# Nanobody replacements against ribosomal protein uL22

Target, bacterial large ribosomal subunit protein uL22: MTVKAKTKNIGISVKKLRPYVNLIRGKKAVDALNMLSFMNSSPSETLIELIKSAMANAESSQYGVKEDLIISTIYADKSTTIRRWRARARGRAGTFNRPQSHIYVELKDENFIEGEE

Starting nanobody, numbered sequentially along the chain: DVQLVESGGGLVQAGGSLRVSCAASGRIARILDMGWFRQAPGKEREFVAAIYSVNGKTYYADSVKGRFTISRDSAKNTVYLQMNSLKPEDTAVYYCAAALYLSTRSVPLESGYGYWGQGTQVTVSS

The predicted pose of the binder on its target:
Amino acid sequence: MTVKAKTKNIGISVKKLRPYVNLIRGKKAVDALNMLSFMNSSPSETLIELIKSAMANAESSQYGVKEDLIISTIYADKSTTIRRWRARARGRAGTFNRPQSHIYVELKDENFIEGEE
Amino acid sequence: DVQLVESGGGLVQAGGSLRVSCAASGRIARILDMGWFRQAPGKEREFVAAIYSVNGKTYYADSVKGRFTISRDSAKNTVYLQMNSLKPEDTAVYYCAAALYLSTRSVPLESGYGYWGQGTQVTVSS
Repeated sequence: MTVKAKTKNIGISVKKLRPYVNLIRGKKAVDALNMLSFMNSSPSETLIELIKSAMANAESSQYGVKEDLIISTIYADKSTTIRRWRARARGRAGTFNRPQSHIYVELKDENFIEGEE
Repeated sequence: DVQLVESGGGLVQAGGSLRVSCAASGRIARILDMGWFRQAPGKEREFVAAIYSVNGKTYYADSVKGRFTISRDSAKNTVYLQMNSLKPEDTAVYYCAAALYLSTRSVPLESGYGYWGQGTQVTVSS
């Protein structure tokens, strides 16, 4: 059993997010928050918010202990590219690519799952 | 990097009202959980109120519940404590405090806050 959170359509590319995602994968949630808090970037702020949302979801579900939550799964994927169109002209439409990302996180407390069944 | 600056303290008569403010600066200020503590002369610092960034949930110490209201202006990264029906025992230095994440299962402990302001004096006369 895990607790999850997701944020969609973040205006940060997957390429910019990936180093931060890789850094915190497998870390305790509280340690990840502390590490990210010393970084001065939009990706780190976005990840702090996401991890806090997942921790709040865990507390709402009475799942695990704050200090024992581990980031068991985290990844960023490309989202739908935002495109703007005028009334359709014949032929190829002009597009304005604005890359966006989805970020998905799961938290797990190894000490809690054993009683699930 | 995170700085908290309190303002709005002063002298007020018993039964009166006062609002103190805490302006948070720094890149992560808008996503911190925030709260107020107070310390009367010769006493230990005690929890007053907290507000969480994720859902805006609030917590109050029993001694102030129903009289004090904590609120947040996310656009200004400012937290307010509206203090009504003030009593002389509310006289204290009021400290703003902040944390990356506070548990919502229990009243937040002082040890859970990593950032502190310098405090503002509130004095309630008889």

All structures and all gains or losses described here were computed, not measured.

## 1. V54A + A99S + S103R

The calculation strongly disfavored V54A + A99S + S103R, and the starting design remained the baseline. Binder Val54 in CDR2 had packed against target Lys52, while Ala99 and Ser103 in CDR3 had only grazed the target. The variant had no reliable pose, so the cause was unclear.

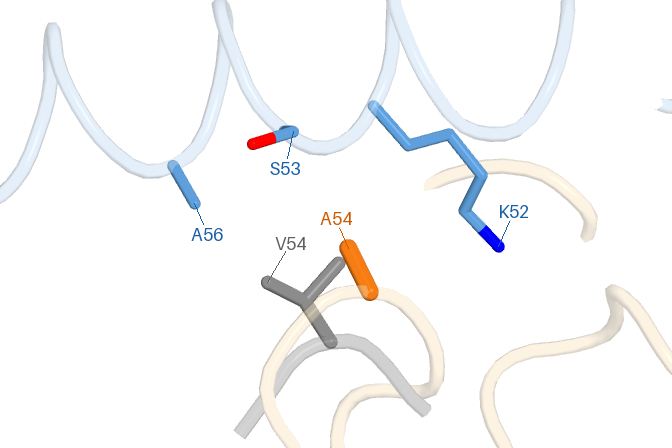
V54A near target Lys52, Ser53 and Ala56, with the old side chain gray, the new one orange and target residues blue. Each close-up shows one of several predicted models, with close polar atoms joined by dashes; the text follows the consensus of the predictions, so the two can differ.

## 2. L32Q + Y101F + L102Y

L32Q + Y101F + L102Y was predicted to weaken binding greatly and was dropped. Binder Tyr101 had lain against target Lys52, Met55 and Lys66, hydrogen bonding to Glu59 and the Met55 backbone. Phenylalanine lacks its hydroxyl, but with two marginal leucines also replaced and no dependable pose, that loss could not be blamed.

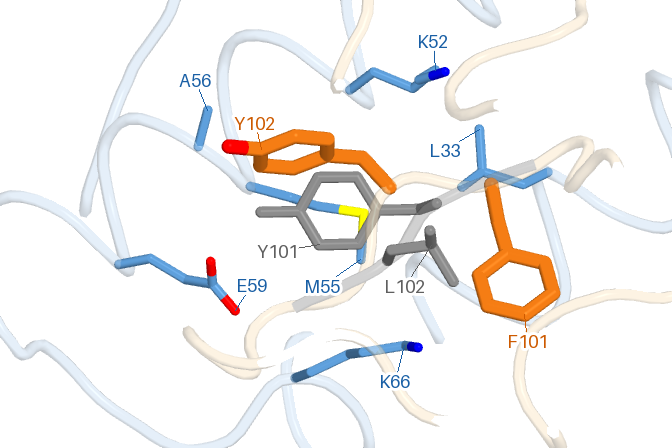
Y101F and L102Y overlaid on the baseline pose, near target Lys52, Met55, Glu59 and Lys66.

## 3. L100W + T104H

L100W + T104H was heavily disfavored and set aside. In CDR3, Leu100 had rested on target Leu33 and Ser37, and Thr104 had hydrogen bonded to target Glu59. The larger rings may have crowded these sites, though the complex could not be modelled with confidence.

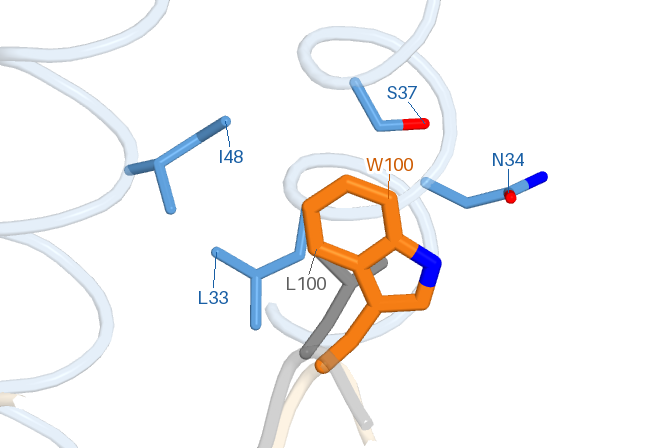
L100W near target Leu33, Asn34, Ser37 and Ile48.

## 4. I31L + L109S

The calculation favored I31L + L109S, which became the baseline. In CDR1, Leu31 kept isoleucine's packing on target Ile48 and Glu49 and its backbone hydrogen bond to Lys52, while also reaching Glu45. Branching farther from the backbone may have suited this helix surface. Binder position 109 made no lasting target contact before or after, and its share was unknown.

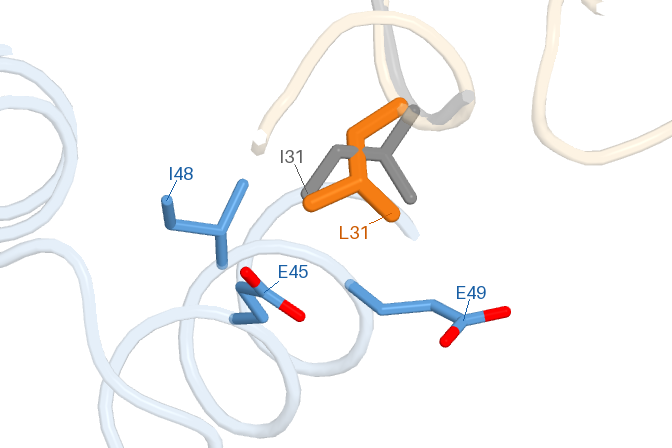
I31L beside target Glu45, Ile48 and Glu49.

## 5. Y52E + V107G

Y52E + V107G was predicted to strengthen binding and was carried forward. Binder Tyr52 in CDR2 had only brushed target Glu59. Glu52 formed a salt bridge with target Lys66, despite lying near the like charge of Glu59. Binder Lys57 and Tyr59 gained a salt bridge and a hydrogen bond, respectively, to that glutamate. Position 107 in CDR3 stayed off the target.

The new pairings may have outweighed the hydrogen bonds lost from binder Ser53 to target Lys52, and from binder Tyr101 to target Met55 and Glu59.

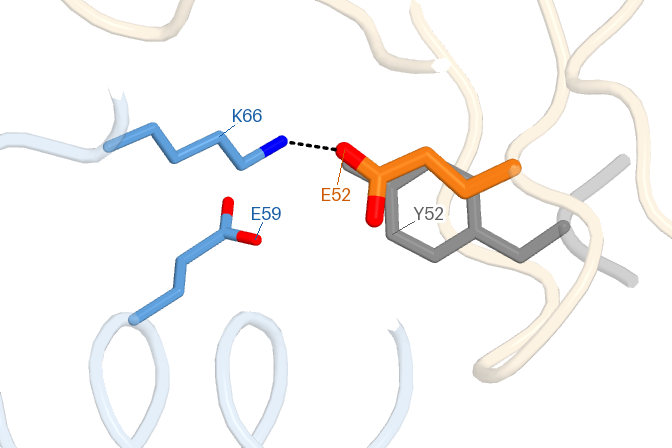
Y52E beside target Glu59 and Lys66.

## 6. L100F + Y101N + T104M

A large predicted weakening followed L100F + Y101N + T104M, leaving the baseline unchanged. Binder Leu100 and Tyr101 had covered a patch including target Val30, Leu33 and Met55, and Thr104 had touched target Lys66. Small, polar asparagine plausibly covered that nonpolar surface poorly, but no trustworthy pose emerged to check this.

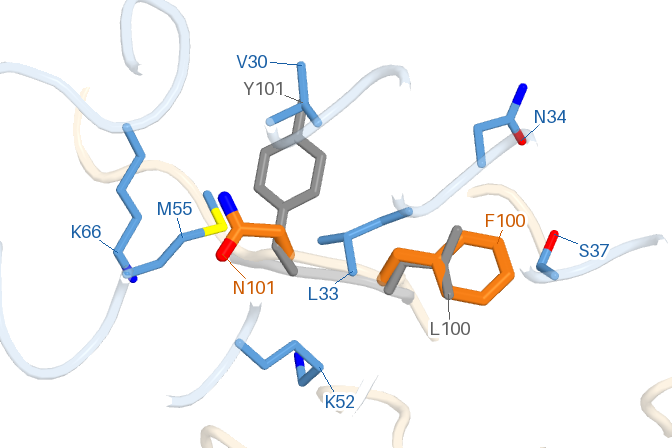
Y101N and L100F near target Val30, Leu33, Ser37, Met55 and Lys66.

## 7. S53L + N55T

S53L + N55T was strongly disfavored by the calculation and discarded. In CDR2, Ser53 had only skimmed target Lys52, and Asn55 had skimmed target Ala56 and Glu59. Such light contacts did not explain the result, and the variant's placement was uncertain.

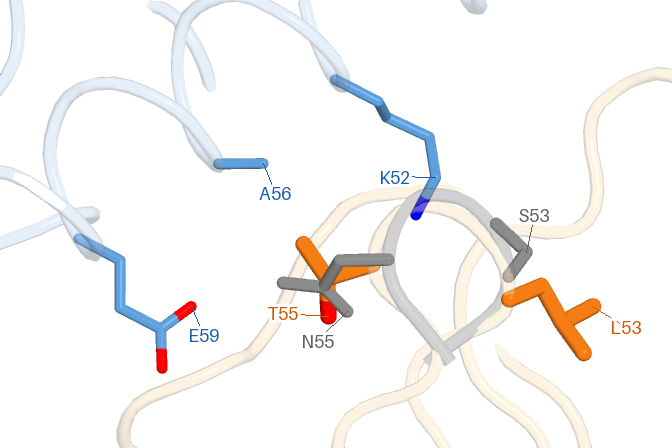
N55T and S53L overlaid on the baseline pose, near target Lys52, Ala56 and Glu59.

## 8. E52L + Y101F + T104P

Predicted binding strengthened with E52L + Y101F + T104P, the new baseline. Leu52 made no persistent contact, giving up the salt bridge to target Lys66 but also removing a negative charge near Glu59. Where Tyr101 had reached target Val30, Leu33, Met55 and Glu67, Phe101 packed on Lys52, Met55, Ala56, Glu59 and Lys66, with a backbone hydrogen bond to Lys66. Pro104 lay against target Glu59, whereas threonine had touched Lys66.

Binder Ser53 regained its hydrogen bond to target Lys52, and Ser103 gained one to target Glu59, which lost its bonds to binder Lys57 and Tyr59. Proline may have steadied CDR3 in this arrangement, though no replacement was isolated. Y101F had also appeared in trial 2, so its effect could not be judged apart from its context.

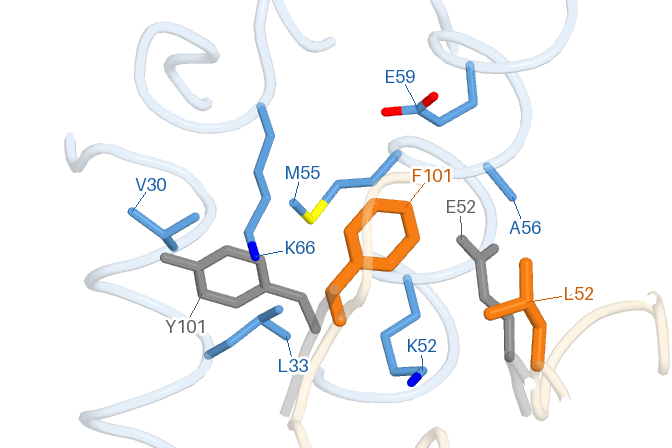
Y101F and E52L near target Lys52, Met55, Ala56, Glu59 and Lys66.

## 9. L102F + Y115K

The calculation disfavored L102F + Y115K, and neither was kept. CDR3 position 102 had no steady contact with either side chain, and Lys115 lost tyrosine's faint touch on target Ser37. Binder Ile28 also left Ser37, while Arg27 exchanged packing on target Ser41 for a hydrogen bond to the Asn40 backbone. Any harm seemed indirect.

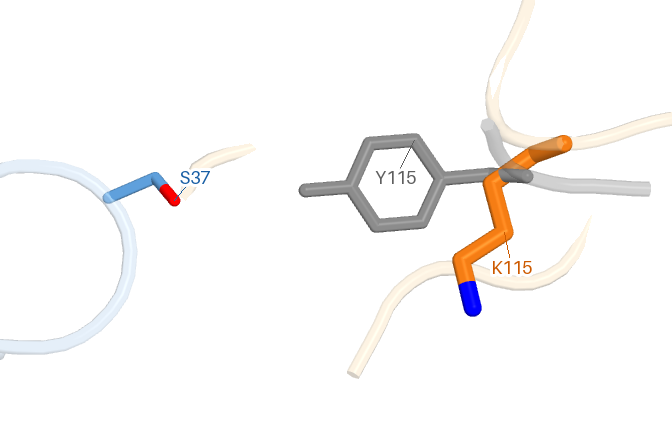
Y115K near target Ser37.

## 10. I28A + R105K

I28A + R105K was predicted to weaken binding sharply and was not retained. Shortening CDR1 Ile28 nearly removed its contact with target Ser37, and binder Arg27 moved from target Asn40, Ser41 and Glu45 toward Ser37 and Phe38.

In CDR3, Arg105 had packed on target Glu59 and Gln62, with a salt bridge to Glu59 and a hydrogen bond to the Gly64 backbone. Lys105 kept none of these, suggesting that the site needed arginine's broad, multi-donor tip as well as its charge.

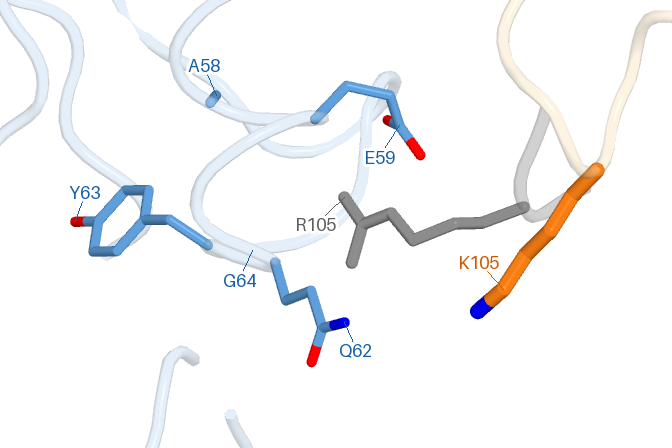
R105K near target Glu59, Gln62 and Gly64.

## 11. V54I + S103P

V54I + S103P was strongly disfavored, so the baseline stood. Binder Ile54 still touched target Lys52 but lost valine's contact with Ala56. Pro103 packed on target Glu59 and Lys66 but could not donate serine's hydrogen bond to Glu59. Binder Arg105 also lost packing on Glu59 and Gln62, perhaps because the loop was reshaped.

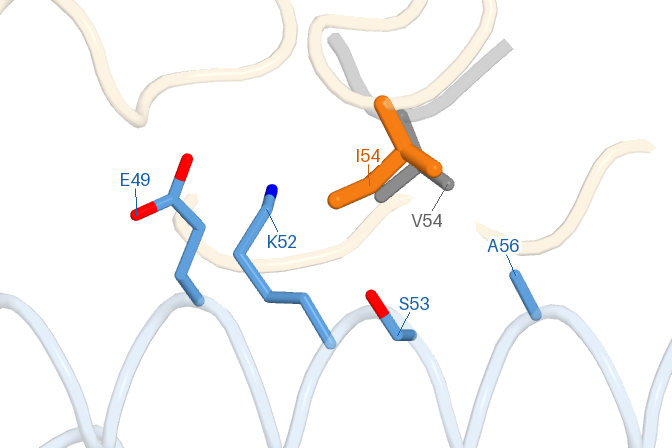
V54I beside target Lys52, Ser53 and Ala56.

## 12. R27F + R30K

With R27F + R30K, predicted binding weakened greatly, and both CDR1 arginines were retained. Phe27 preserved packing on target Asn40, Ser41 and Glu45 but could not form the salt bridge to Glu45. Lys30 paired with Glu45 instead, abandoning target Glu49. Leaving that glutamate without its partner probably cost something, as may the loosening of CDR3 around target Glu59.

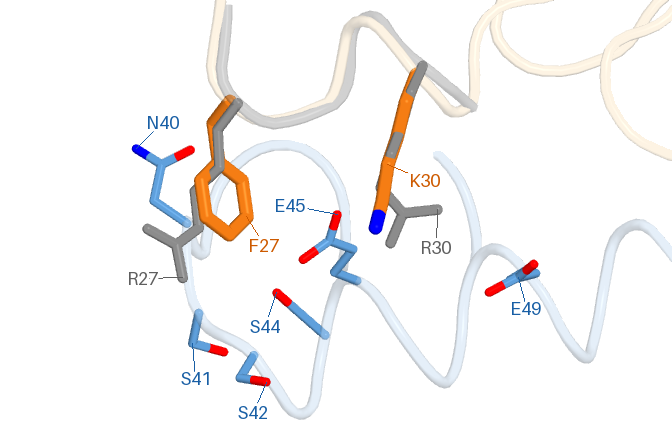
R27F and R30K near target Asn40, Ser41, Glu45 and Glu49.

## 13. I28A + S103W

I28A + S103W was disfavored by the calculation and dropped. Binder Trp103 spread over target Met55, Ala58, Glu59, Val65, Lys66 and Leu69, but lacked serine's hydrogen bond to Glu59. Ala28 still touched target Ser37, yet binder Arg27 shifted as in trial 10, suggesting that Ile28 helped position it. The broader packing apparently did not offset these changes.

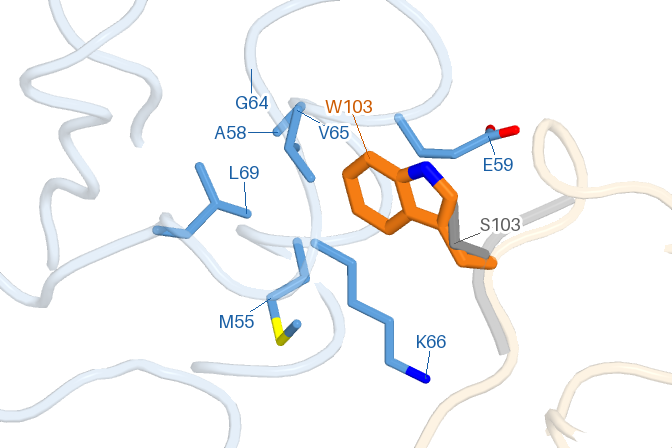
S103W among target Met55, Ala58, Glu59, Val65, Lys66 and Leu69.

## 14. L31T + L32Q

The calculation heavily disfavored L31T + L32Q, and the baseline held. Binder Thr31 retained target Ile48 and the backbone hydrogen bond to Lys52, but lost packing on Glu45 and Glu49. It was probably too short and polar to replace leucine there. Position 32 only grazed target Lys52 either way, though glutamine might have disturbed CDR1 internally.

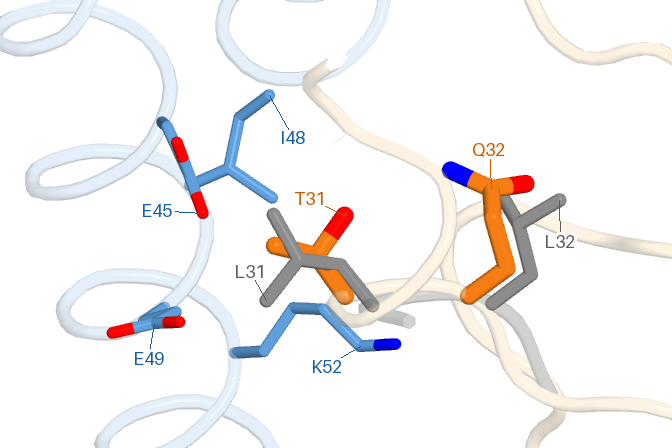
L31T and L32Q near target Glu45, Ile48, Glu49 and Lys52.

## 15. R27T + L32W + R105V

R27T + L32W + R105V was predicted to weaken binding substantially and was set aside. Binder Thr27 reached only target Asn40, Val105 lost steady contact altogether, and Trp32 remained marginal. The short, neutral replacements for arginine removed salt bridges to target Glu45 and Glu59, a likely cost at both ends of the interface. Binder Phe101 and Ser103 also lost their hold on Glu59.

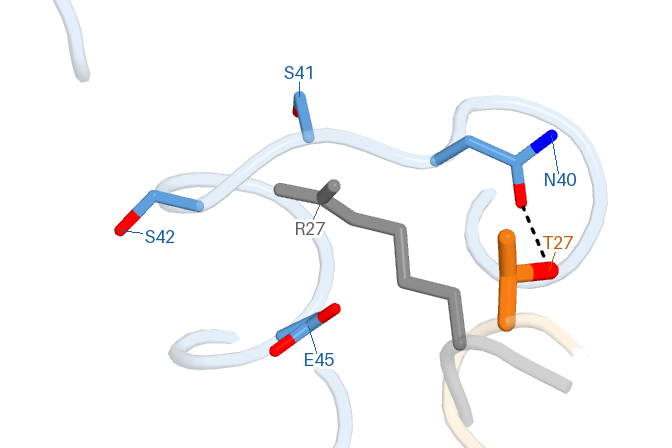
R27T near target Asn40, Ser41, Ser42 and Glu45.

## 16. F101W + P104N

F101W + P104N was disfavored and not carried forward. Binder Trp101 kept target Met55 and Lys66 but traded Lys52, Ala56 and Glu59 for Val30, Leu33 and Glu67, resembling Tyr101 after trial 5. Asn104 scarcely reached target Glu59, which lost its hydrogen bond from binder Ser103 and salt bridge from Arg105. The larger ring, the loss of proline, or both may have displaced CDR3.

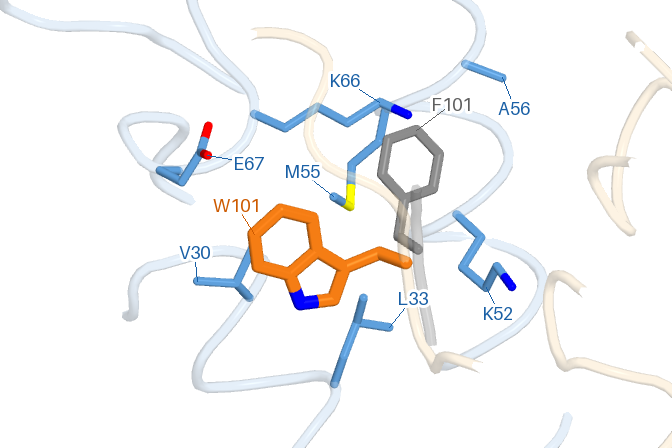
F101W near target Val30, Leu33, Met55, Lys66 and Glu67.

## 17. L32P + L100Y

Binding was predicted to be much weaker with L32P + L100Y, which yielded no reliable pose and was discarded. Tyrosine may have been too bulky for binder Leu100's place against target Leu33 and Ser37, consistent with trials 3 and 6. Proline could also have distorted CDR1, where Leu32 had lightly touched target Lys52.

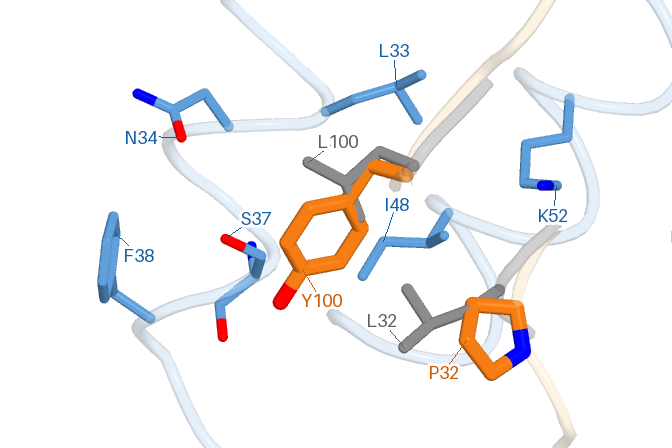
L100Y and L32P overlaid on the baseline pose, near target Leu33, Ser37, Ile48 and Lys52.

## 18. L32Y + F101I + P104L

The calculation disfavored L32Y + F101I + P104L, leaving the baseline in place. Binder Tyr32 only brushed target Ser37 and Lys52. Ile101 gained target Leu33 but lost Ala56, Glu59 and the backbone hydrogen bond to Lys66. Leu104 still packed on target Glu59, yet the bonds to it from binder Ser103 and Arg105 disappeared. As in trial 16, Phe101 and Pro104 seemed to have supported their neighbors.

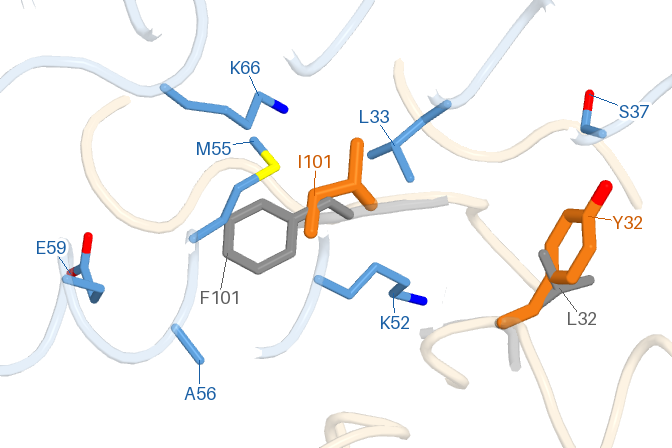
F101I and L32Y near target Leu33, Ser37, Lys52, Met55 and Lys66.

## What the predictions favor

The best design came from trial 8 and carried I31L + Y52L + Y101F + T104P + V107G + L109S. It was strongly favored over the start, with a confidently modelled interface.

Final nanobody: DVQLVESGGGLVQAGGSLRVSCAASGRIARLLDMGWFRQAPGKEREFVAAILSVNGKTYYADSVKGRFTISRDSAKNTVYLQMNSLKPEDTAVYYCAAALFLSPRSGPSESGYGYWGQGTQVTVSS

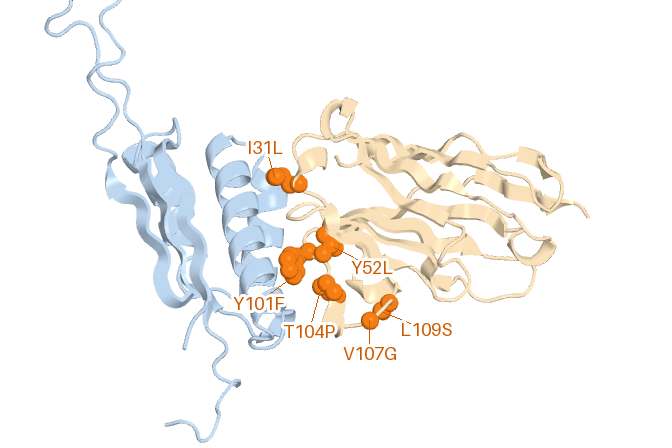
The final complex, with the target pale blue, the binder pale orange and side chains that differ from the start as orange spheres.

Because replacements were always grouped, individual preferences remain inferences. In CDR1, the predictions favor Arg27 and Arg30 opposite target Glu45 and Glu49, with Ile28 on target Ser37 and Leu31 on target Ile48. Target Lys52 is a hub, served by a salt bridge from binder Asp33, hydrogen bonds from Ser53 and the backbones of Leu31 and Leu100, and packing from Val54.

In CDR3, they favor a medium aliphatic side chain, Leu100, against target Leu33 and Ser37, and a compact nonpolar ring, Phe101, across target Lys52, Met55 and Lys66. Around target Glu59, they favor a small hydrogen bond donor at binder position 103, proline at 104 and arginine at 105.

The predictions argue against aromatic residues at binder position 100, shortening Ile28 or Leu31, replacing the interface arginines even with lysine, and adding bulk at the expense of the polar bonds to target Glu59.